Reading the interface between a minibinder and a Barstar family protein

The starting design is a helical minibinder of 76 residues, modelled with its third helix against a largely hydrophobic patch on the target, a Barstar family protein from a Rhodocyclaceae bacterium. All structures and binding outcomes here come from calculation, not from experiment.

Target: MISSSQTPPQDFLAGPNGLMPLPPTDYAALPLYPDEDNTHCIEIALGIAAKKAGILAAFARAFDMPRWFGHNWDALYDCLTDLDWLPAGDFVVLLSGSIANAQDRATLVSLLEEVCDAWQARGVAFHLFIDPALIEGA

Starting design: SILDVFRDAFSSEEEAEEFFSNVESKLRERRKKGRLIALNALLWLRRHLRDRGFSSESIEYLSAEFISWAAEILNQ

Predicted starting complex, target first:
């Protein structure tokens, strides 16, 4: 027997990590708060038809990546599963925009799924809300 | 009101009142986590609407209404 997921949660602060489709226009109006409860709120707006270099730069800027960040997919994965230059805490990531190249889109989505899994295995919340347009083509 | 907007989304007015009352209570109680609470509540709500057979267009409309409602609470 499985408990019904139809029952609203009593505490909206828990849940498994993963890519959660959510249109960005709906949450842009939500206020940004300084992270006092060990939660990092990271917003990544790729813009329209972002290319690989722009995608990598947007992530590097949003996560305050160190100068040694290599600006390639493998380096992105390594940094996103490390993040030791940031204070310890949970992550809420809001990813919006579109990507010019379908292969780059598929690569990013697969990479982010692996990142969420890596943090899940460590018991760290990594909540990624992603523009549905970024995953519909994958 | 938000209940009027979501009239057809829940099995009863009581079910809708329970959901929105709970979300509002959490948003006011834990304002510093308000964005995360609203996003997770919205995620549940979108799943709920999909399971009830709402079209993608209706879900997007209702999602925007929910976020506007949550943003008003957080900005008070």
């Amino acid at each position: 027997m499985i408990s019904s997921s139809q029952t609203p949660p009593q505490d909206f602060l828990a849940g498994p990590n993963g890519l959660m489709p959510l249109p960005p226009t709906d949450y842009a109006a939500l206020p940004l708060y300084p992270d006092e409860d060990n939660t990092h709120c990271i917003e990544i707006a790729l813009g329209i038809a972002a290319k690989k270099a722009g995608i990598l730069a947007a992530f590097a800027r949003a996560f305050d990546m160190p100068r040694w960040f290599g600006h390639n997919w493998d380096a992105l994965y390594d940094c996103l599963t490390d993040l030791d230059w940031l204070p310890a805490g949970d992550f809420v990531v809001l990813l919006s925009g579109s990507i010019a190249n379908a292969q780059d889109r598929a690569t990013l989505v697969s990479l982010l799924e692996e990142v969420c899994d890596a943090w899940q295995a460590r018991g760290v919340a990594f909540h990624l809300f992603i523009d549905p347009a970024l995953i519909e083509g994958a | 009101s938000i209940l009027d907007v979501f009239r057809d989304a829940f099995s009863s007015e009581e079910e809708a009142e329970e959901f929105f009352s709970n979300v509002e209570s959490k948003l006011r109680e834990r304002r510093k986590k308000g964005r995360l609470i609203a996003l997770n509540a919205l995620l549940w709500l979108r799943r709920h609407l999909r399971d009830r057979g709402f079209s993608s267009e209706s879900i997007e409309y209702l999602s925007a209404e929910f976020i506007s409602w949550a943003a008003e609470i957080l900005n008070q």

On that helix, the binder's Leu36, Leu39 and Leu43 meet target residues including Leu13, Met20, Leu22 and Phe129, while its Trp44 lies along target Gln6 to Pro9. The second and fourth helices flank it. Each mutant is made from the running best, initially this design, and compared with it.

Problem. Binder Arg31, in a loop, grazes target Tyr33, and Glu60, in the fourth helix, has no lasting target contact. What does Arg31Lys/Glu60Ala do?

Solution. The pair is predicted to be neutral, and the running best stays. Lys31 keeps the positive charge and the faint touch on Tyr33, and Ala60 makes no steady contact, so little changes at the interface.

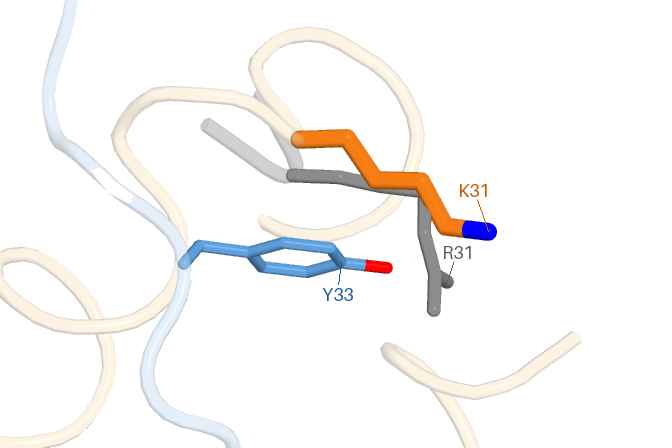
Arg31Lys beside target Tyr33, with the old side chain gray, the new one orange and target residues blue. Here and below, any dashes link polar atoms that lie close in one sampled model; a bond that most other predictions lack is treated as absent in the text.

Problem. Binder Leu43, in the third helix, rests on target Met20. How does Leu43Val fare?

Solution. It is predicted to be tolerated, with no clear gain, and is not kept. Valine touches both Met20 and Phe129, suggesting that a shorter hydrophobic side chain serves about as well here.

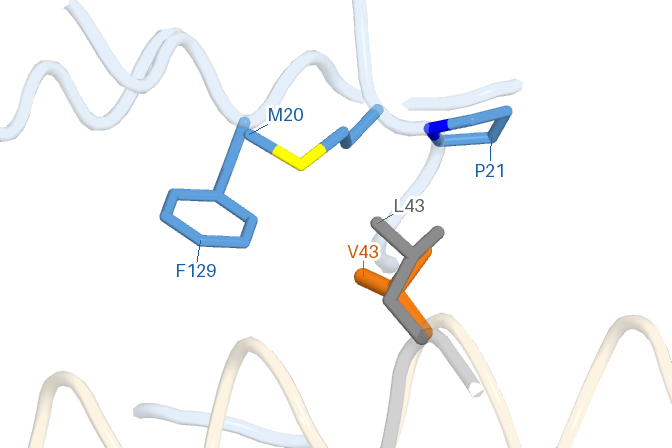
Leu43Val with target Met20, Pro21 and Phe129.

Problem. The binder's loop residue Lys32 forms a salt bridge with target Glu36, and Ala64, in the fourth helix, brushes target Asp26. What follows from Lys32Leu/Ala64Arg?

Solution. The modelled interaction stays about the same, so neither mutation is kept. Leu32 leans on target Asp35, and Arg64 finds no steady partner. The lost salt bridge may be worth little, as is common near solvent.

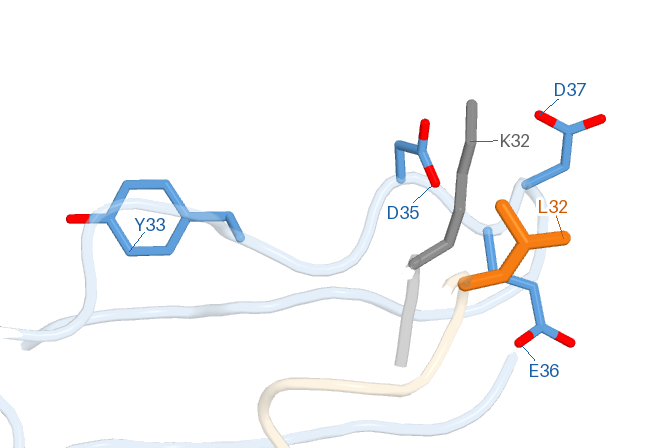
Lys32Leu with target Tyr33, Asp35, Glu36 and Asp37.

Problem. Binder Lys26, in the second helix, only skims target Gln10 and Phe12. What is expected of Lys26Gln?

Solution. The modelled interaction gets much stronger, and this mutant becomes the running best. Gln26 hydrogen bonds to the backbone of both residues, although binder Ile37 loses contact with Phe12. A neutral amide can both donate and accept hydrogen bonds, which probably suits this exposed stretch of target backbone.

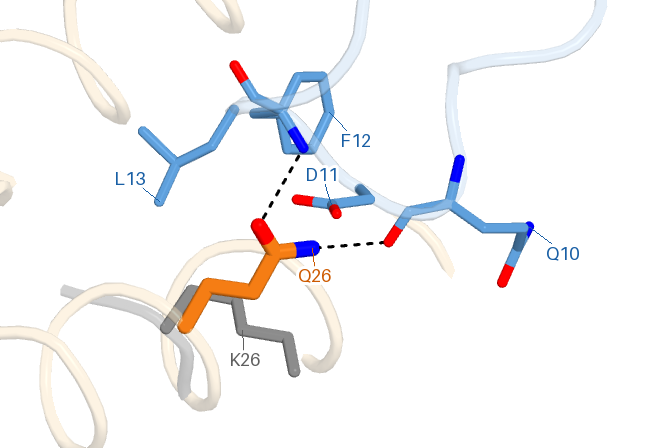
Lys26Gln with target Gln10, Asp11, Phe12 and Leu13.

Problem. Binder Arg46, in the third helix, lies against target Pro23 and makes a salt bridge with target Asp26. Does Arg46Lys matter?

Solution. The exchange is predicted to be neutral and is left behind. Lys46 rests on target Leu22 and preserves the salt bridge, so either long, positive side chain seems adequate.

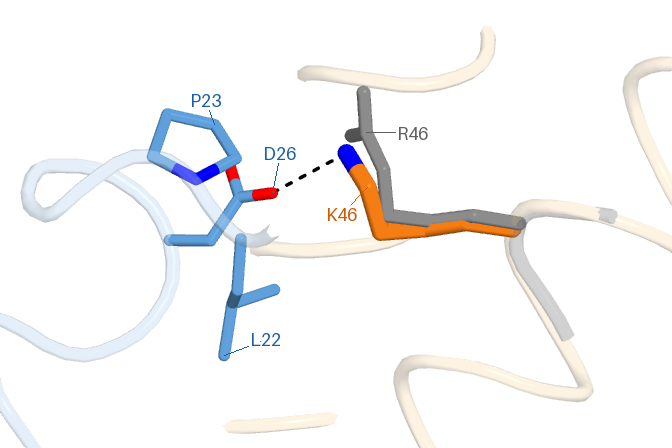
Arg46Lys with target Leu22, Pro23 and Asp26.

Problem. With Gln26 in place, binder Leu43 still sits on target Met20. What does Leu43Val do in this background?

Solution. Here it is predicted to be beneficial, and Val43 joins Gln26 in the running best. Valine contacts target Met20, Leu22 and Phe129. Elsewhere, binder Ala71 reaches target Ala29, while binder Arg46 loses its salt bridge and Leu74 leaves target Tyr33. The shorter side chain may let the helix settle differently. Since the same mutation made no clear difference earlier, its value appears to depend on context.

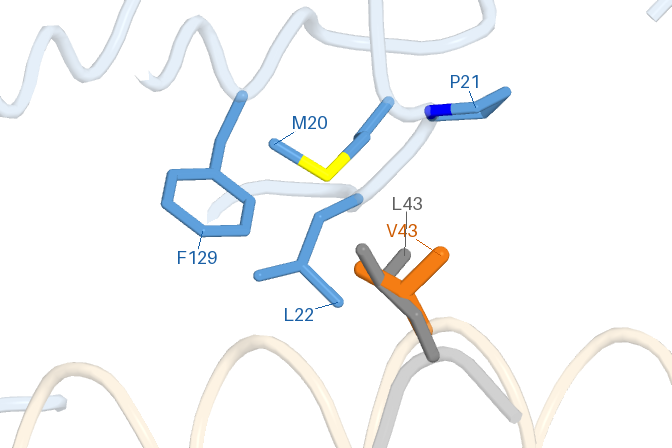
Leu43Val in the Gln26 background, with target Met20, Pro21, Leu22 and Phe129.

Problem. Binder Val43 now nestles among target Met20, Leu22 and Phe129. What is the effect of Val43Pro?

Solution. Proline is predicted to be severely damaging and is discarded. It retains only Met20; binder Leu39 also loses target Leu22, and binder Arg35 its salt bridge with target Glu43. Lacking a backbone amide hydrogen, proline probably distorts the helix that carries most of the interface.

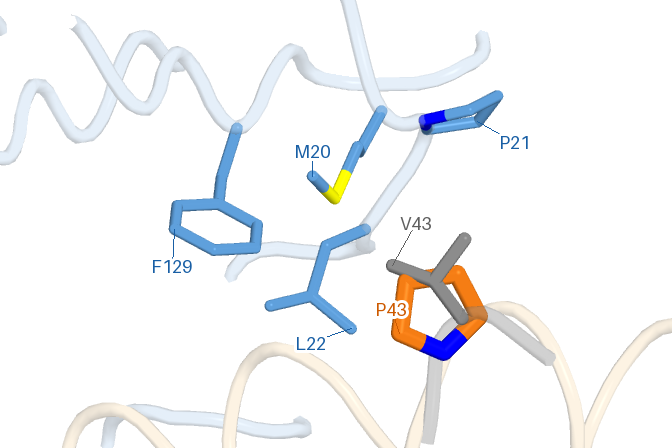
Val43Pro with target Met20, Pro21, Leu22 and Phe129.

Problem. The binder's loop residue Lys33 lies on target Leu13 and hydrogen bonds to target Thr39. How does Lys33Leu compare?

Solution. The modelled interaction gets weaker, so lysine stays. Leucine keeps the Leu13 contact but cannot hydrogen bond to Thr39. The position seems to need a polar tip as well as a hydrocarbon stem.

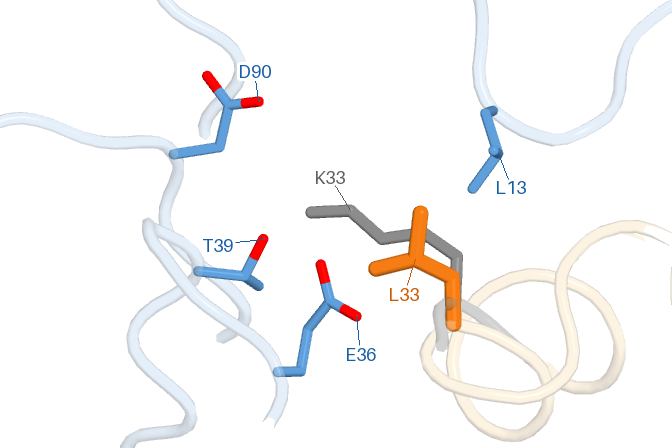
Lys33Leu with target Leu13, Glu36, Thr39 and Asp90.

Problem. Binder Arg30, in the loop, brushes target Asp11 and Leu13, and Arg46 rests on target Pro23. What comes of Arg30Glu/Arg46Gln?

Solution. Together they are predicted to be deleterious, and both are dropped. Glu30 lies against Leu13 and Gln46 hydrogen bonds to target Asp26, but binder Lys33 loses its bond to Thr39 and Leu39 loses Leu22. Removing positive charges and adding a negative one may be unfavorable near an acidic surface, though neither mutation can be blamed individually.

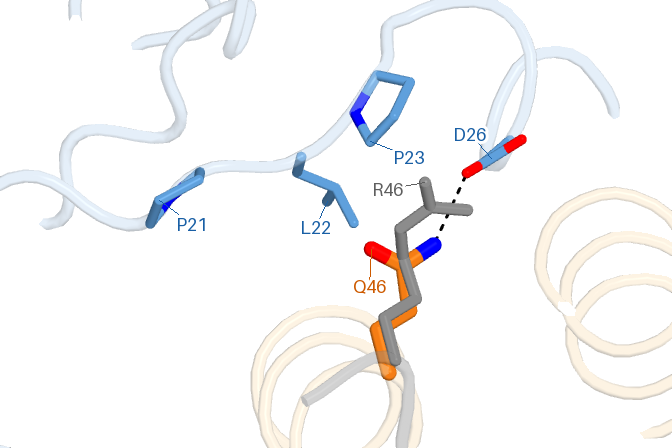
Arg46Gln with target Pro21, Leu22, Pro23 and Asp26.

Problem. Binder Ala38, in the third helix, touches target Leu30. What happens with Ala38Met?

Solution. This mutation is predicted to be damaging, and alanine remains. Methionine still touches just Leu30. Despite some gains elsewhere, binder Arg35 loses target Leu32 and Glu43, and binder Leu39 loses target Tyr27. The added bulk may push these neighbors out of position.

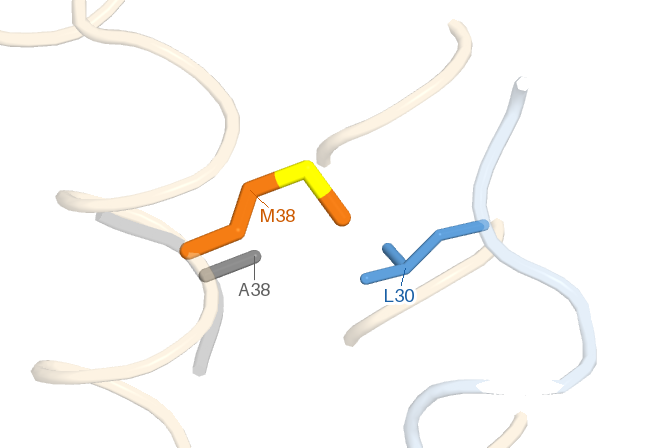
Ala38Met beside target Leu30.

Problem. Binder Arg46 sits against target Pro23, which binder Glu60 only grazes. How does Arg46Met/Glu60Leu perform?

Solution. The modelled interaction gets far weaker, and the running best holds. Met46 merely brushes target Pro21, and Leu60 brushes Pro23. Binder Leu39 and Val43 both lose target Leu22, and Leu36 loses Phe129. Hydrophobic side chains seem to find little to bury against at this edge, but the separate effects are unknown.

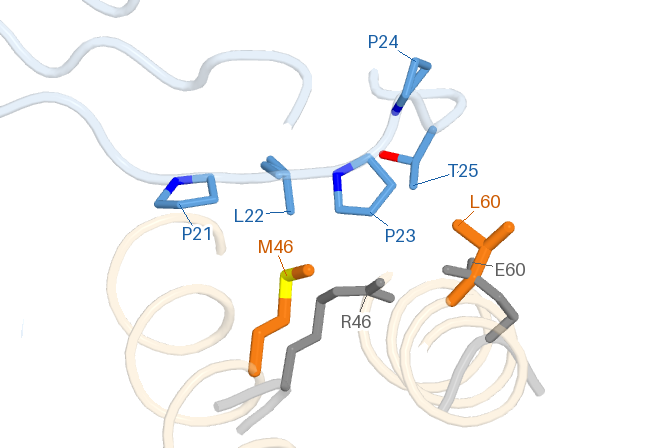
Arg46Met/Glu60Leu with target Pro21, Leu22, Pro23, Pro24 and Thr25.

Problem. Binder Asn40, in the third helix, hydrogen bonds to the backbone of target Phe12 and lies against Phe12 and Phe129. What does Asn40Gly do?

Solution. Glycine is predicted to be strongly deleterious and is not adopted. The hydrogen bond disappears, and both aromatic residues are now scarcely touched. Removing the side chain probably leaves a hollow in the interface, and glycine also tends to loosen helices.

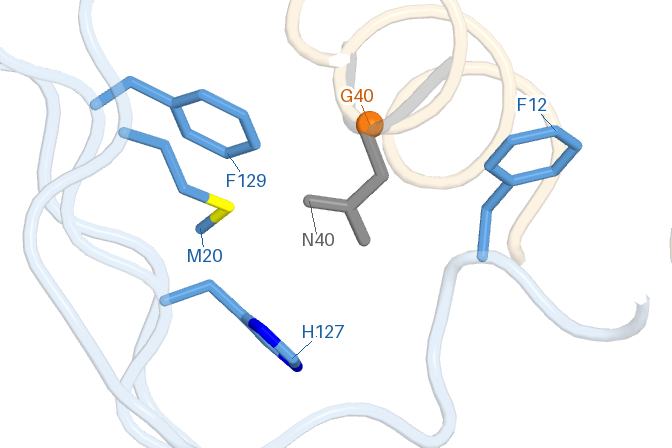
Asn40Gly with target Phe12, Met20, His127 and Phe129.

Problem. Binder Ala41, next along the helix, contacts target Phe12. What is the outcome of Ala41Ser?

Solution. The modelled interaction weakens, so Ala41 is retained. Serine touches the same residue, and the contacts alone do not explain the loss. A hydroxyl may be less comfortable than a methyl group against this nonpolar ring.

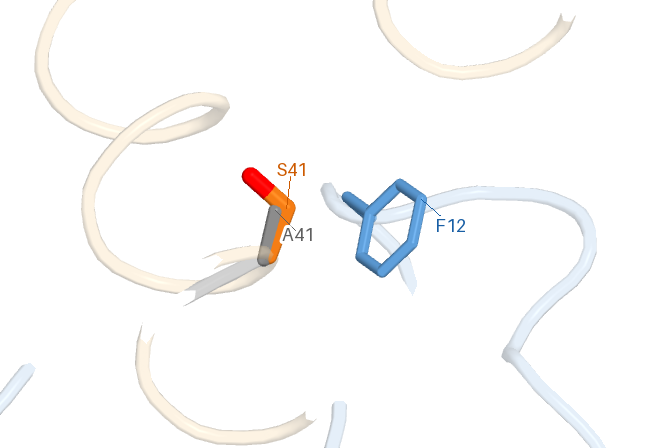
Ala41Ser beside target Phe12.

Problem. Binder Asn40 still bonds to the Phe12 backbone and touches Phe12 and Phe129, while Phe66, in the fourth helix, has no steady target contact. What about Asn40Phe/Phe66Leu?

Solution. The pair is predicted to be advantageous, and both mutations enter the running best. Phe40 gives up the hydrogen bond but fits among target Phe12, Leu13, Met20, His127 and Phe129, while Leu66 stays off the interface. Binder Arg46 regains its salt bridge with target Asp26, and binder Glu60 comes near that same acid. Filling the hydrophobic pocket is a plausible explanation, consistent with the glycine result, but neither mutation is tested alone.

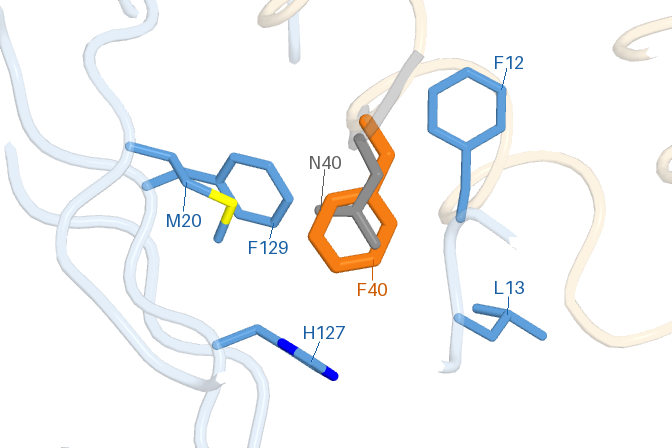
Asn40Phe with target Phe12, Leu13, Met20, His127 and Phe129.

Problem. Binder Val43, now a turn from Phe40, contacts target Met20, Leu22 and Phe129. How does Val43Ile fare?

Solution. The modelled interaction gets much weaker, and valine is kept. Isoleucine touches the same residues, so its contacts do not account for so large a drop. Elsewhere, binder Ile67 loses target Asp26. Leucine was acceptable in earlier backgrounds, so size alone is an incomplete explanation; isoleucine's shape may fit poorly beside Phe40.

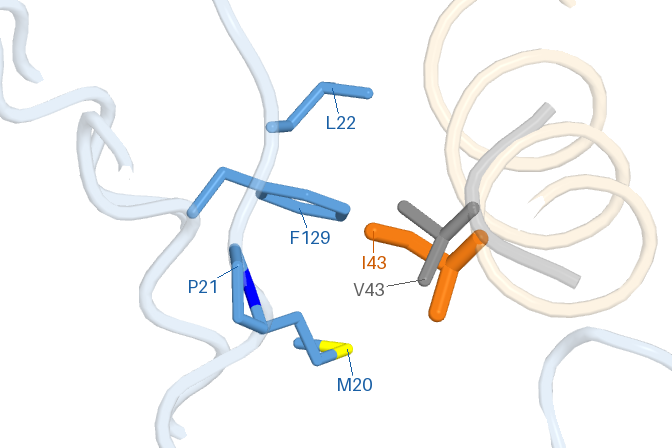
Val43Ile with target Met20, Pro21, Leu22 and Phe129.

Problem. Binder Gln26 hydrogen bonds to the backbone of target Gln10 and Phe12. What does Gln26Glu change?

Solution. It is predicted to be deleterious, leaving Gln26 in place. Glutamate bonds to the backbone of Asp11 and Phe12 and lies against both, but brings its negative charge close to that of Asp11. Repulsion, along with the loss of a hydrogen bond donor, probably outweighs the added packing.

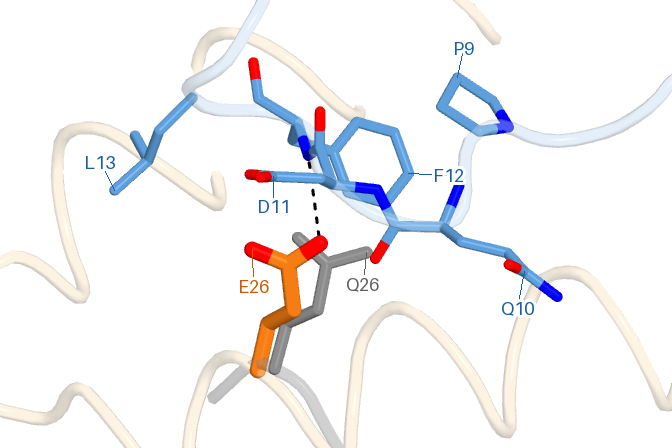
Gln26Glu with target Pro9, Gln10, Asp11, Phe12 and Leu13.

Problem. In the binder's fourth helix, Ser58 has no lasting target contact, and Glu60 sits near the like charge of target Asp26. What results from Ser58Glu/Glu60Ala?

Solution. This mutant is predicted to be damaging and is set aside. Ala60 removes the charge pairing and only brushes Asp26, while Glu58 makes no steady contact. Binder Ile67 loses Asp26 and Leu42 gains target Leu22. These shifts give no clear reason for the result, and either mutation could be responsible.

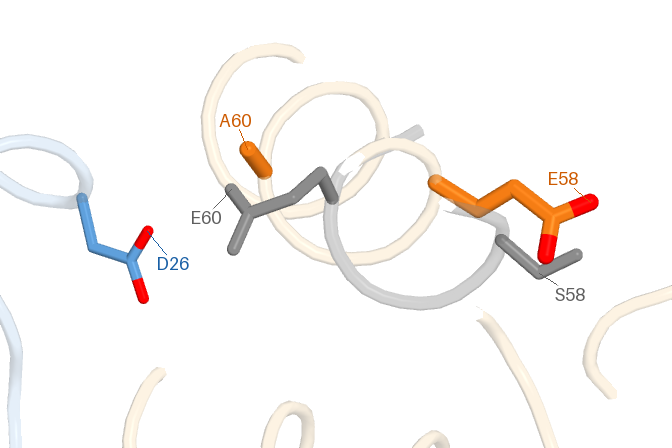
Ser58Glu/Glu60Ala with target Asp26.

The best design overall is Lys26Gln/Asn40Phe/Leu43Val/Phe66Leu. It is predicted to bind far better than the start, and its interface is modelled with confidence.

Final design: SILDVFRDAFSSEEEAEEFFSNVESQLRERRKKGRLIALFALVWLRRHLRDRGFSSESIEYLSAELISWAAEILNQ

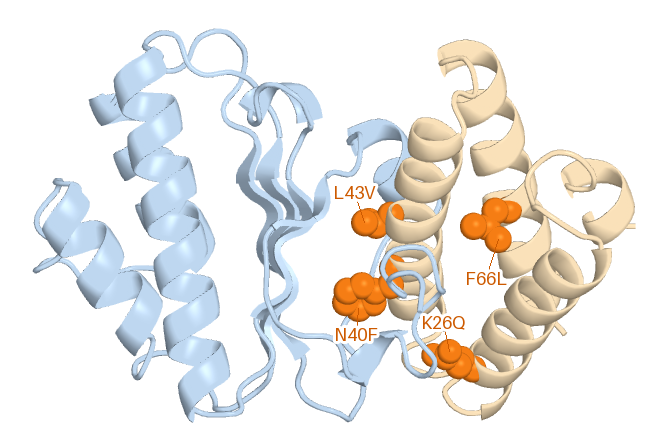
The whole final complex, with the target pale blue, the binder pale orange and side chains that differ from the start as orange spheres.

For this target, the predictions favor an unbroken helix whose Leu36, Leu39, Phe40 and Val43 cover the hydrophobic patch around target Phe12, Leu13, Met20, Leu22 and Phe129, with binder Trp44 along target Gln6 to Pro9. Position 40 appears to need a side chain that fills its pocket, although the support for phenylalanine comes from a double mutant. Valine suits position 43, and small, nonpolar alanine suits 38 and 41.

Around that core, the predictions favor a neutral amide at binder position 26 for the target's Gln10 and Phe12 backbone, lysine at 33 to reach target Thr39, and arginine or lysine at 46 near target Pro23 and Asp26. Binder positions 31, 32 and 64 appear more forgiving. The changes to avoid, as modelled, are glycine at 40, proline or isoleucine at 43, methionine at 38, serine at 41, leucine at 33 and a negative charge at 26. Removing the positive charge at 46 also looks risky, though it is only tried alongside other mutations.